Designing a nanobody against ParM

The target is ParM, a bacterial chromosome segregation protein, possibly represented here by a single domain.

Target sequence: MRLSGVQKDVLFVLYGLAERQLAGPFPAMQLFSILNKGRLQPVADTNFRRSCHTLNRHGLLSKYRDNQSLMLAFGLTEAGLEIAREVYHKRLTEME

Starting nanobody sequence: QVQLVESGGGLVQAGGSLRLSCAASGSNFRILVMGWYRQAPGKQRDFLAVIEDLLFPEYADSVKGRFTISRDNAKNTAYLQMNSLKVEDTAVYYCAALSGDNPEEPYWGQGTQVTVSS

The predicted pose of the binder on its target:
């Protein structure tokens, strides 16, 4: 499976949160804010949302829609966790 | 500021059909998500359907197969085609949208009354 850079960014953020005992699901807009924090060139909202839905279609994210509002949240599936772990640790190695 | 205007509500006999429209205006930001909810007297507002600009629609189980959501991105308008209407579908129907200027909270329309008579 090929992952885009933005898809990897989403997995990285979610895995990092899980490592800090903050397991999902997380509101999409909180993820978007975290993903774009400190970026010189922010990811566009539409690209972020498409990437999350693509990851969900591939079984790497679970999707939760609030019954009382349009709020959308995503969490890692078991398969997503395995791939996110690889993405996360590869990026930590590259930061050195 | 996004403004949502619903139309198409009214009185219909059971088994009939209505098409609701929701036009979004007043923002230069992209409308990311549009959806429909309803609220019957004395009940909580219930999710019905949602559509994002490039994704398949999602429906509540109670309306799947009878209701169809669609949108026209050029007009920033969502539609709810309601077929095989039942008395239990009587409610105020609300349009909601997430806009790029405030993607954390939806904008809501004022609602349109749908009354299904037996």
């Amino acid at each position: 499976m090929r992952l885009s850079g933005v898809q990897k960014d989403v997995l990285f953020v979610l895995y990092g949160l899980a490592e800090r005992q903050l397991a999902g699901p997380f509101p999409a807009m909180q993820l978007f804010s975290i993903l774009n924090k400190g970026r010189l060139q922010p990811v566009a909202d539409t690209n972020f949302r498409r990437s999350c839905h693509t990851l969900n279609r591939h079984g790497l994210l679970s999707k939760y829609r609030d019954n009382q509002s349009l709020m959308l949240a995503f969490g890692l599936t078991e398969a997503g966790l395995e791939i996110a772990r690889e993405v996360y640790h590869k990026r930590l190695t590259e930061m050195e | 500021q996004v403004q949502l205007v619903e139309s198409g509500g009214g009185l219909v006999q059971a088994g009939g059909s209505l098409r609701l429209s929701c036009a979004a205006s007043g923002s230069n930001f992209r409308i990311l998500v549009m959806g429909w909810y309803r609220q019957a007297p004395g009940k909580q507002r219930d999710f019905l359907a949602v559509i994002e600009d490039l994704l398949f629609p999602e429906y509540a189980d109670s309306v799947k197969g009878r209701f169809t959501i669609s949108r026209d991105n050029a007009k920033n308008t969502a539609y709810l085609q309601m077929n095989s209407l039942k008395v239990e579908d009587t409610a105020v129907y609300y349009c909601a949208a997430l806009s790029g200027d405030n993607p954390e909270e939806p904008y809501w329309g004022q609602g349109t009354q749908v009354t299904v008579s037996s």

The target's site combines helical residues (Met29, Asp45, Thr46, Arg49, Arg50, His53), Lys63 on a strand, and a loop region from Arg65 to Leu72. Numbering is sequential along each chain and follows no antibody scheme. All structures and binding outcomes here are computed, not measured.

At the start, the binder's Val33, Tyr37, Ala96, Leu98 and Pro106 gather around target Leu70, while its Glu52 and Glu58 pair with nearby positive charges. This design is the first running best.

The first candidate has tyrosine in place of Leu32, isoleucine in place of both Val50 and Glu58, and glutamate in place of Leu54. In silico, these substitutions should lower affinity. No reliable pose emerges, so new contacts cannot be read. Glu58 forms salt bridges with target Lys63 and Arg65, which uncharged isoleucine cannot, though any of the four changes could contribute.

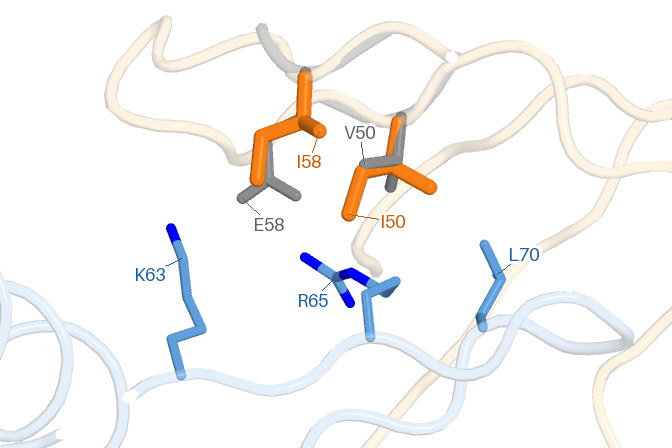
Isoleucines in place of Glu58 and Val50, overlaid on the earlier pose near target Lys63, Arg65 and Leu70, with old side chains gray, new ones orange and target residues blue. Here and below, any dashes link polar atoms that lie close in one sampled model; the text goes by what most predictions agree on, which may be fewer bonds.

Methionine in place of Ala96 presumably makes the binder inferior to the running best in predicted binding. The CDR3 alanine rests against target Leu70, and with methionine the complex cannot be placed with confidence. Both side chains are nonpolar, so lack of room is the likely problem.

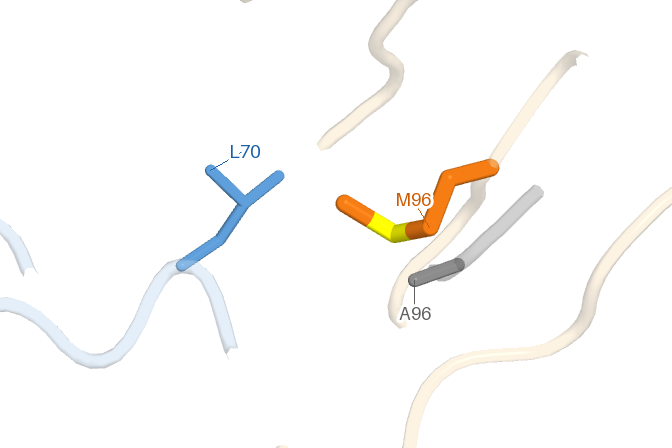
Methionine in place of Ala96, near target Leu70.

Next come threonine in place of Val33, tyrosine in place of Glu52, methionine in place of Glu58 and valine in place of Pro106. In the predictions, they appear to compromise binding, and the pose is uncertain. Both CDR2 glutamates are gone, plausibly leaving target Arg49, Lys63 and Arg65 without charge partners.

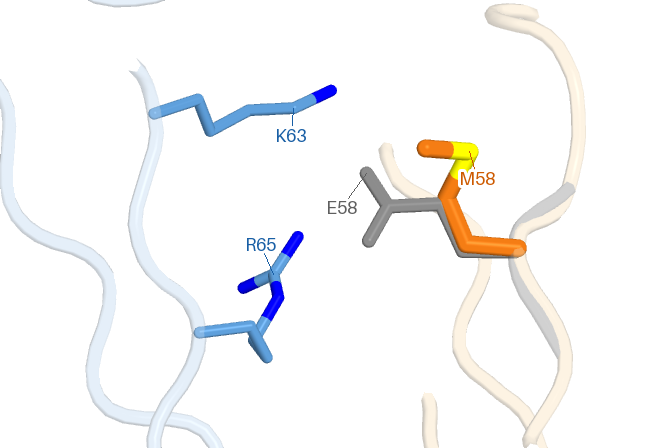
Methionine in place of Glu58, overlaid on the earlier pose near target Lys63 and Arg65.

Another candidate has threonine in place of Arg30, glycine in place of Glu52, valine in place of Ala97 and tyrosine in place of Pro106. Calculations indicate that this disfavors complex formation, with no dependable pose. Glu52 pairs with target Arg49 and Arg65 and hydrogen-bonds to His53. Glycine has no side chain to do either, which may be part of the cost.

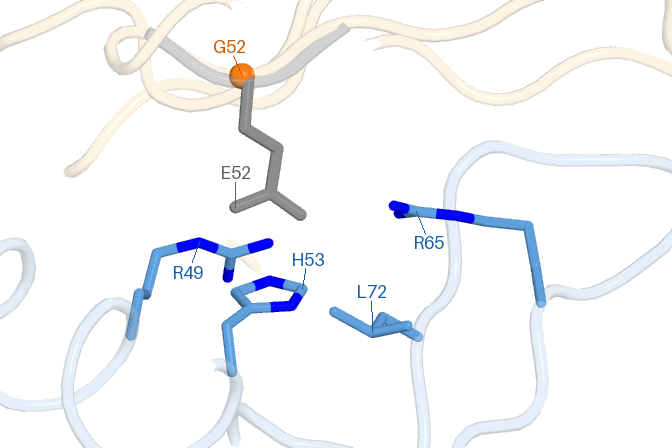
Glycine in place of Glu52, overlaid on the earlier pose near target Arg49, His53, Arg65 and Leu72.

With tryptophan in place of Glu52, isoleucine in place of Leu54, glycine in place of Ala97 and valine in place of Pro106, the modelled binder appears to underperform the running best. Its placement is again unresolved. Tryptophan offers bulk but no charge for the target's arginines, although the repeated changes at position 106 blur the attribution.

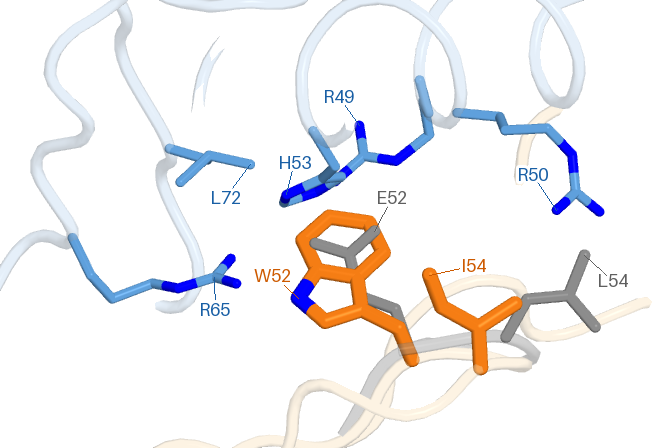
Tryptophan in place of Glu52 and isoleucine in place of Leu54, overlaid on the earlier pose near target Arg49, Arg50 and His53.

Carrying glutamine in place of Pro106, the binder is improved in predicted binding and becomes the running best. Proline only packs against target Leu70. Glutamine keeps that contact, reaches Ser69 and hydrogen-bonds to the Leu70 backbone, a bond that binder Tyr37 gives up. A flexible amide seems well suited to this exposed loop backbone. Binder Arg30 also gains a salt bridge with target Asp45, and binder Arg45 another hydrogen bond to target Gln68.

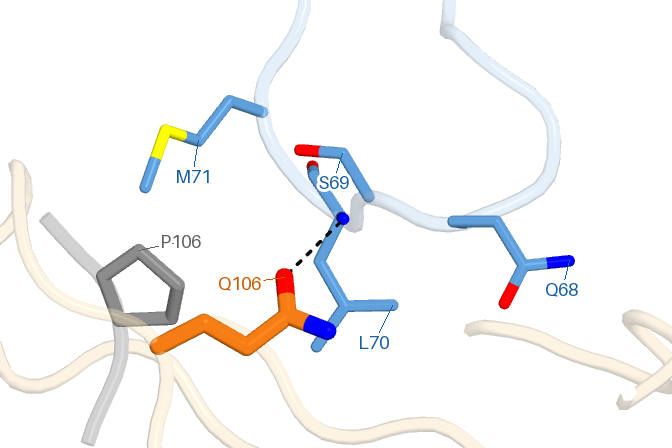
Glutamine in place of Pro106, near target Gln68, Ser69, Leu70 and Met71.

The following candidate has proline in place of both Arg30 and Gly100, arginine in place of Glu52 and tyrosine in place of Leu98. In silico, it should lower affinity sharply, and no trustworthy pose remains. Proline cannot keep Arg30's bridge to target Asp45, and arginine at 52 would face the like charge of target Arg49. Either could matter.

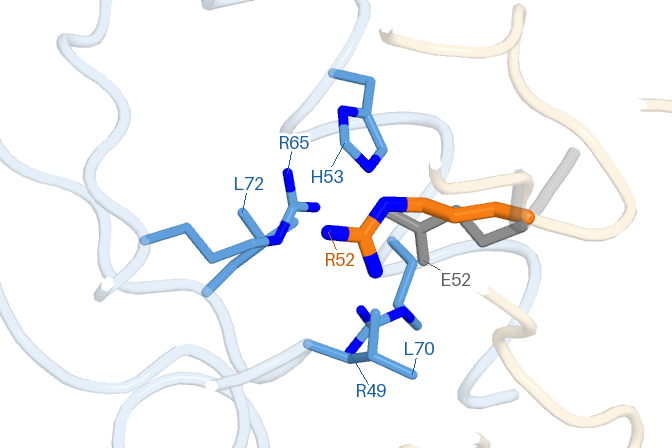
Arginine in place of Glu52, overlaid on the earlier pose near target Arg49, His53 and Arg65.

Proline in place of Val33, glycine in place of Asp53, valine in place of Leu98 and isoleucine in place of Glu105 presumably make the binder inferior to the running best in computed binding. The proline contacts target Leu70 and Met71, but the shorter Val98 keeps only Met71 and lets go of Leu70. Binder Glu52 also loses its hydrogen bond and packing with target His53. These losses may outweigh the added contacts.

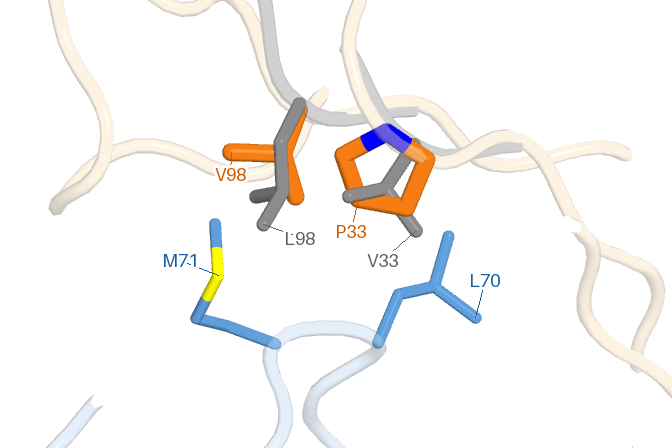
Valine in place of Leu98 and proline in place of Val33 near target Leu70 and Met71, with the old binder overlaid on the new pose.

Next are glutamate in place of Phe56, tyrosine in place of Ala96, methionine in place of Pro103 and tryptophan in place of Glu105. In the predictions, these appear to compromise binding severely, leaving no settled pose. Tyrosine at 96 may crowd target Leu70, as methionine seems to. Pro103's packing against target Met29 could also be disturbed.

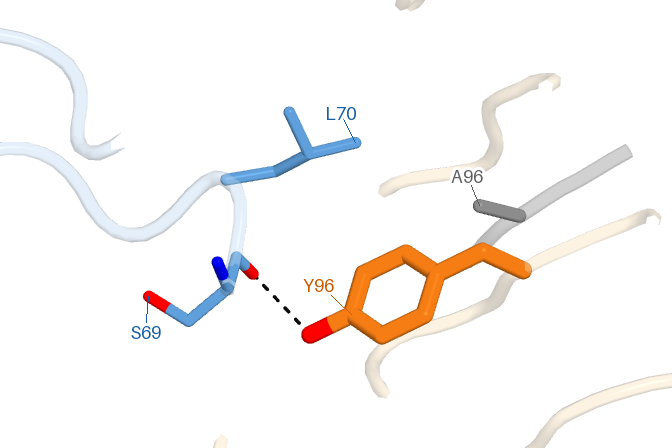
Tyrosine in place of Ala96, near target Ser69 and Leu70.

Calculations indicate that aspartate in place of Asn28 strongly disfavors complex formation. Neither side chain makes steady contact with the target, yet binder Arg30 loses its bridge to target Asp45, and binder Glu52 stops packing on target His53. The added negative charge might draw Arg30 away, but the contacts do not fully explain so large an effect.

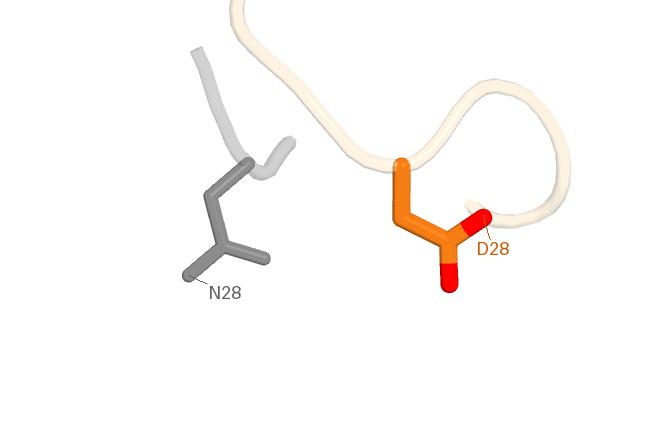
Aspartate in place of Asn28, with the old binder overlaid on the new pose and no target residue near enough to draw.

With lysine in place of Gly35, isoleucine in place of Glu52, glutamate in place of Asp53 and arginine in place of Phe56, the modelled binder appears to fall far short of the running best. No convincing pose is found. Gly35 grazes target Leu70, an unlikely spot for a long charged side chain. The set also strips CDR2 of its partner for target Arg49 and adds positive charge near target Arg57.

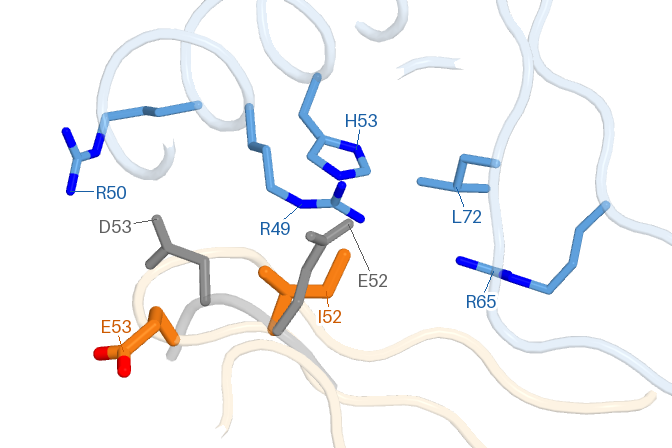
Isoleucine in place of Glu52 and glutamate in place of Asp53, overlaid on the earlier pose near target Arg49, Arg50 and His53.

Carrying tyrosine in place of Leu32, asparagine in place of Glu52, tryptophan in place of Phe56 and threonine in place of Gln106, the binder is heavily impaired in predicted binding. The pose is indeterminate. Asparagine cannot form a salt bridge with target Arg49, and threonine may be too short to reach the target's Leu70 backbone as glutamine does.

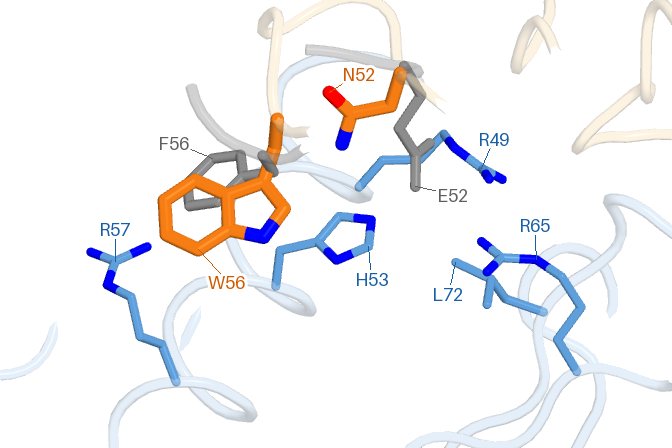
Tryptophan in place of Phe56 and asparagine in place of Glu52, overlaid on the earlier pose near target Arg49, His53 and Arg57.

Another candidate has isoleucine in place of Gly35, phenylalanine in place of Val50, proline in place of Ala97 and aspartate in place of Glu105. In silico, it should lower affinity greatly, and its pose is unreliable. Binder positions 35, 50 and 97 all border target Leu70, so added bulk may close the space that the leucine occupies. Proline could also distort the base of CDR3.

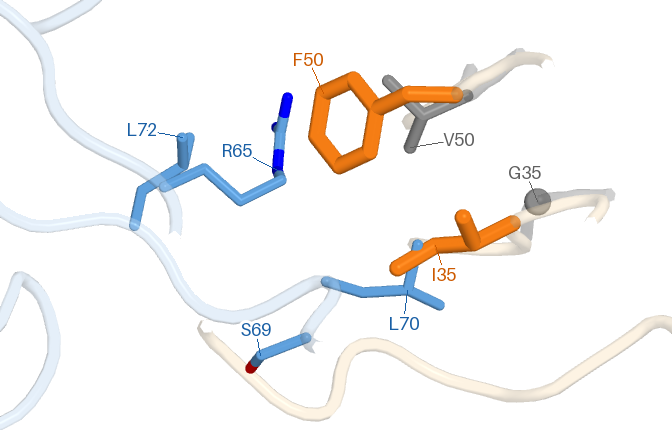
Phenylalanine in place of Val50 and isoleucine in place of Gly35, overlaid on the earlier pose near target Arg65, Leu70 and Leu72.

Serine in place of both Phe29 and Asp101, with alanine in place of both Val33 and Pro57, presumably makes the binder superior to the running best in predicted binding. All four are carried forward. Only position 33 touches the target, and alanine meets Leu70 more lightly than valine does. Elsewhere, binder Glu52 gains packing on target Arg49 and the backbone of binder Leu55 hydrogen-bonds to target Arg57, while binder Arg45 loses a bond to target Gln68. The loops may settle differently, but no single substitution can be credited.

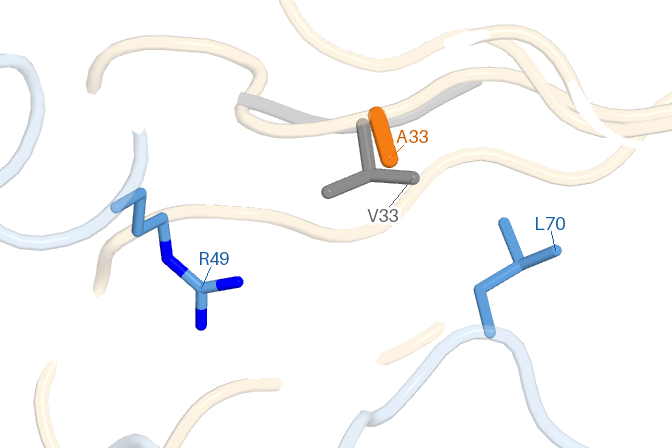
Alanine in place of Val33, near target Arg49 and Leu70.

Next come arginine in place of Leu32, leucine in place of Met34, tyrosine in place of Asp53 and tryptophan in place of Glu58. In the predictions, they appear to compromise binding badly, and no clear pose results. Asp53 pairs with target Arg50, and Glu58 with target Lys63 and Arg65. Removing both acids while setting an arginine beside target Arg49 probably spoils the charge match.

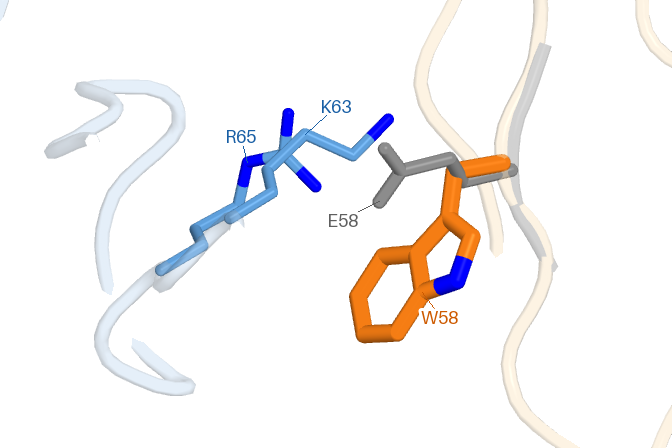
Tryptophan in place of Glu58, overlaid on the earlier pose near target Lys63 and Arg65.

Calculations indicate that isoleucine in place of Leu32 is roughly neutral toward complex formation, so the running best stands. Both isomers pack against target Arg49. Binder Arg45 regains its bond to target Gln68, but CDR2 loses contacts with target Arg57 and binder Arg30 moves near the like-charged Arg49. The shifts seem to cancel.

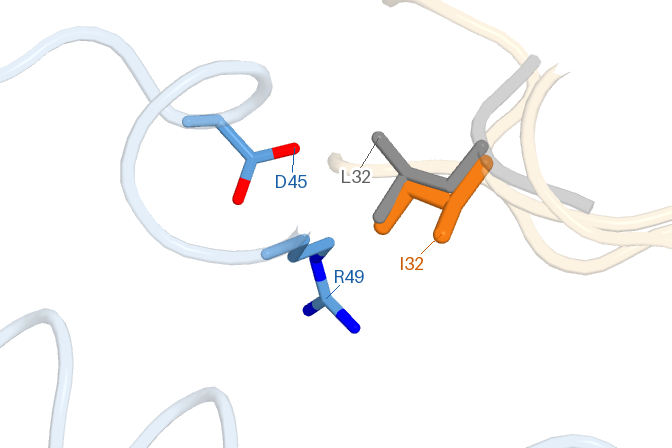
Isoleucine in place of Leu32, near target Asp45 and Arg49.

With arginine in place of Leu98, the modelled binder appears to match the running best, and the substitution is not kept. Leucine packs on target Leu70 and Met71. Arginine retains Met71 and trades Leu70 for a hydrogen bond to the target's Ser69 backbone, while binder Tyr37 shifts its bond from Ser69 to Asn67. A long side chain with a polar tip apparently serves about equally well here.

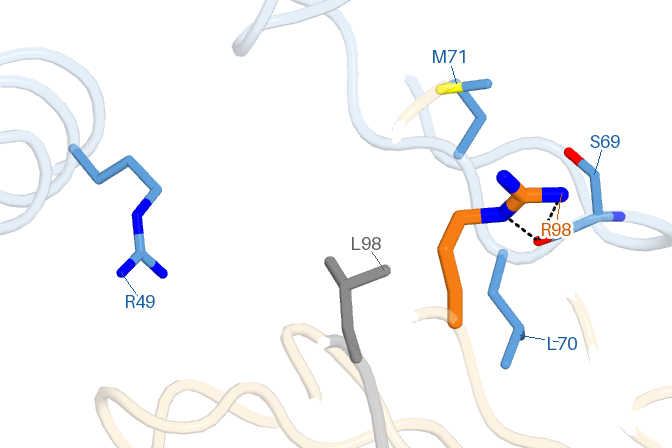
Arginine in place of Leu98, near target Ser69, Leu70 and Met71.

Carrying isoleucine in place of Leu32, valine in place of Leu54, glutamate in place of Leu55 and tyrosine in place of Phe56, the binder is improved in predicted binding and becomes the running best. Leu54 has no steady contact, whereas valine nestles against target Thr46, Arg49 and Arg50. Phe56 lies against target Arg50, His53 and Arg57. Tyrosine keeps His53, adds Leu72 and hydrogen-bonds to Lys63, presumably through its hydroxyl. Binder Asp53 switches its salt bridge from target Arg50 to Arg49, and position 55 loses its bond to target Arg57. Since Ile32 alone is neutral, the gain probably involves the three CDR2 substitutions, whose shares are unknown.

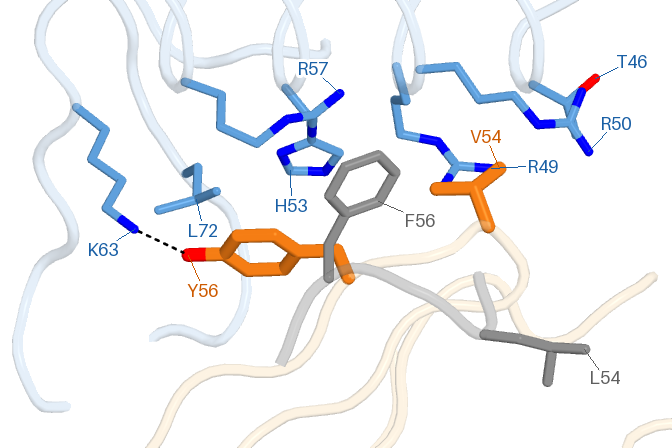
Tyrosine in place of Phe56 and valine in place of Leu54, near target Thr46, Arg49, Arg50, His53, Lys63 and Leu72.

A further candidate has tryptophan in place of Val50, threonine in place of Tyr56, aspartate in place of Glu58 and phenylalanine in place of Ala96. In silico, it should lower affinity steeply, and it lacks a credible pose. Two large rings likely crowd target Leu70. Threonine also removes the ring that lies on target His53 and Leu72, and the shorter aspartate may not reach target Arg65.

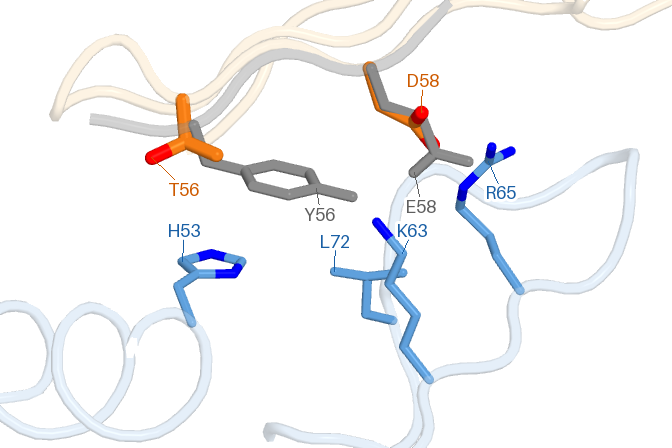
Threonine in place of Tyr56 and aspartate in place of Glu58, overlaid on the earlier pose near target His53, Lys63, Arg65 and Leu72.

The best design overall carries Ser29, Ile32, Ala33, Val54, Glu55, Tyr56, Ala57, Ser101 and Gln106. It is predicted to bind far better than the starting nanobody, with a confidently modelled interface.

Final sequence: QVQLVESGGGLVQAGGSLRLSCAASGSNSRIIAMGWYRQAPGKQRDFLAVIEDVEYAEYADSVKGRFTISRDNAKNTAYLQMNSLKVEDTAVYYCAALSGSNPEEQYWGQGTQVTVSS

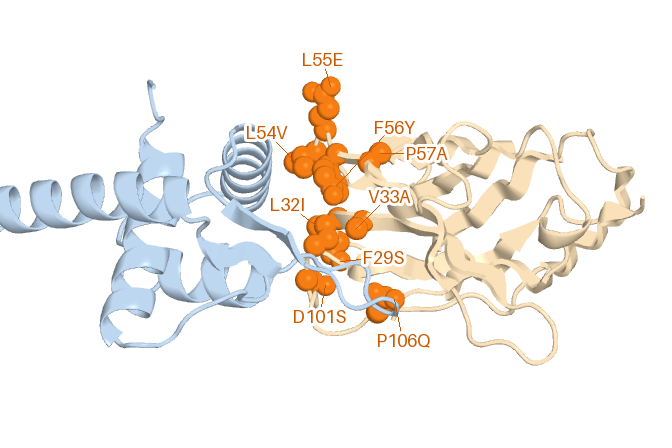
The final complex, with the target pale blue, the binder pale orange and side chains that differ from the start as orange spheres.

The predictions favor a snug nonpolar pocket for target Leu70, lined by binder Tyr37, Val50, Ala96 and Leu98, with Pro103 resting on target Met29. They also favor hydrogen bonds to the backbone of the target's Gln68 to Leu70 loop, supplied by binder Tyr37, Arg45 and Gln106. Glutamine at 106 is the one gain isolated by a single substitution.

Along the charged surface, the favored binder keeps Glu52 and Asp53 opposite target Arg49, Glu58 opposite target Arg65, and Arg30 opposite target Asp45. Its compact Val54 fits against the target's helix, and its Tyr56 combines ring packing on target His53 and Leu72 with a hydrogen bond to Lys63.

The predictions argue most directly against a bulky residue at binder position 96 and aspartate at 28. Enlarging binder Gly35 or Val50, or replacing Glu52 or Glu58, also looks unfavorable, though those changes only ever appear alongside others.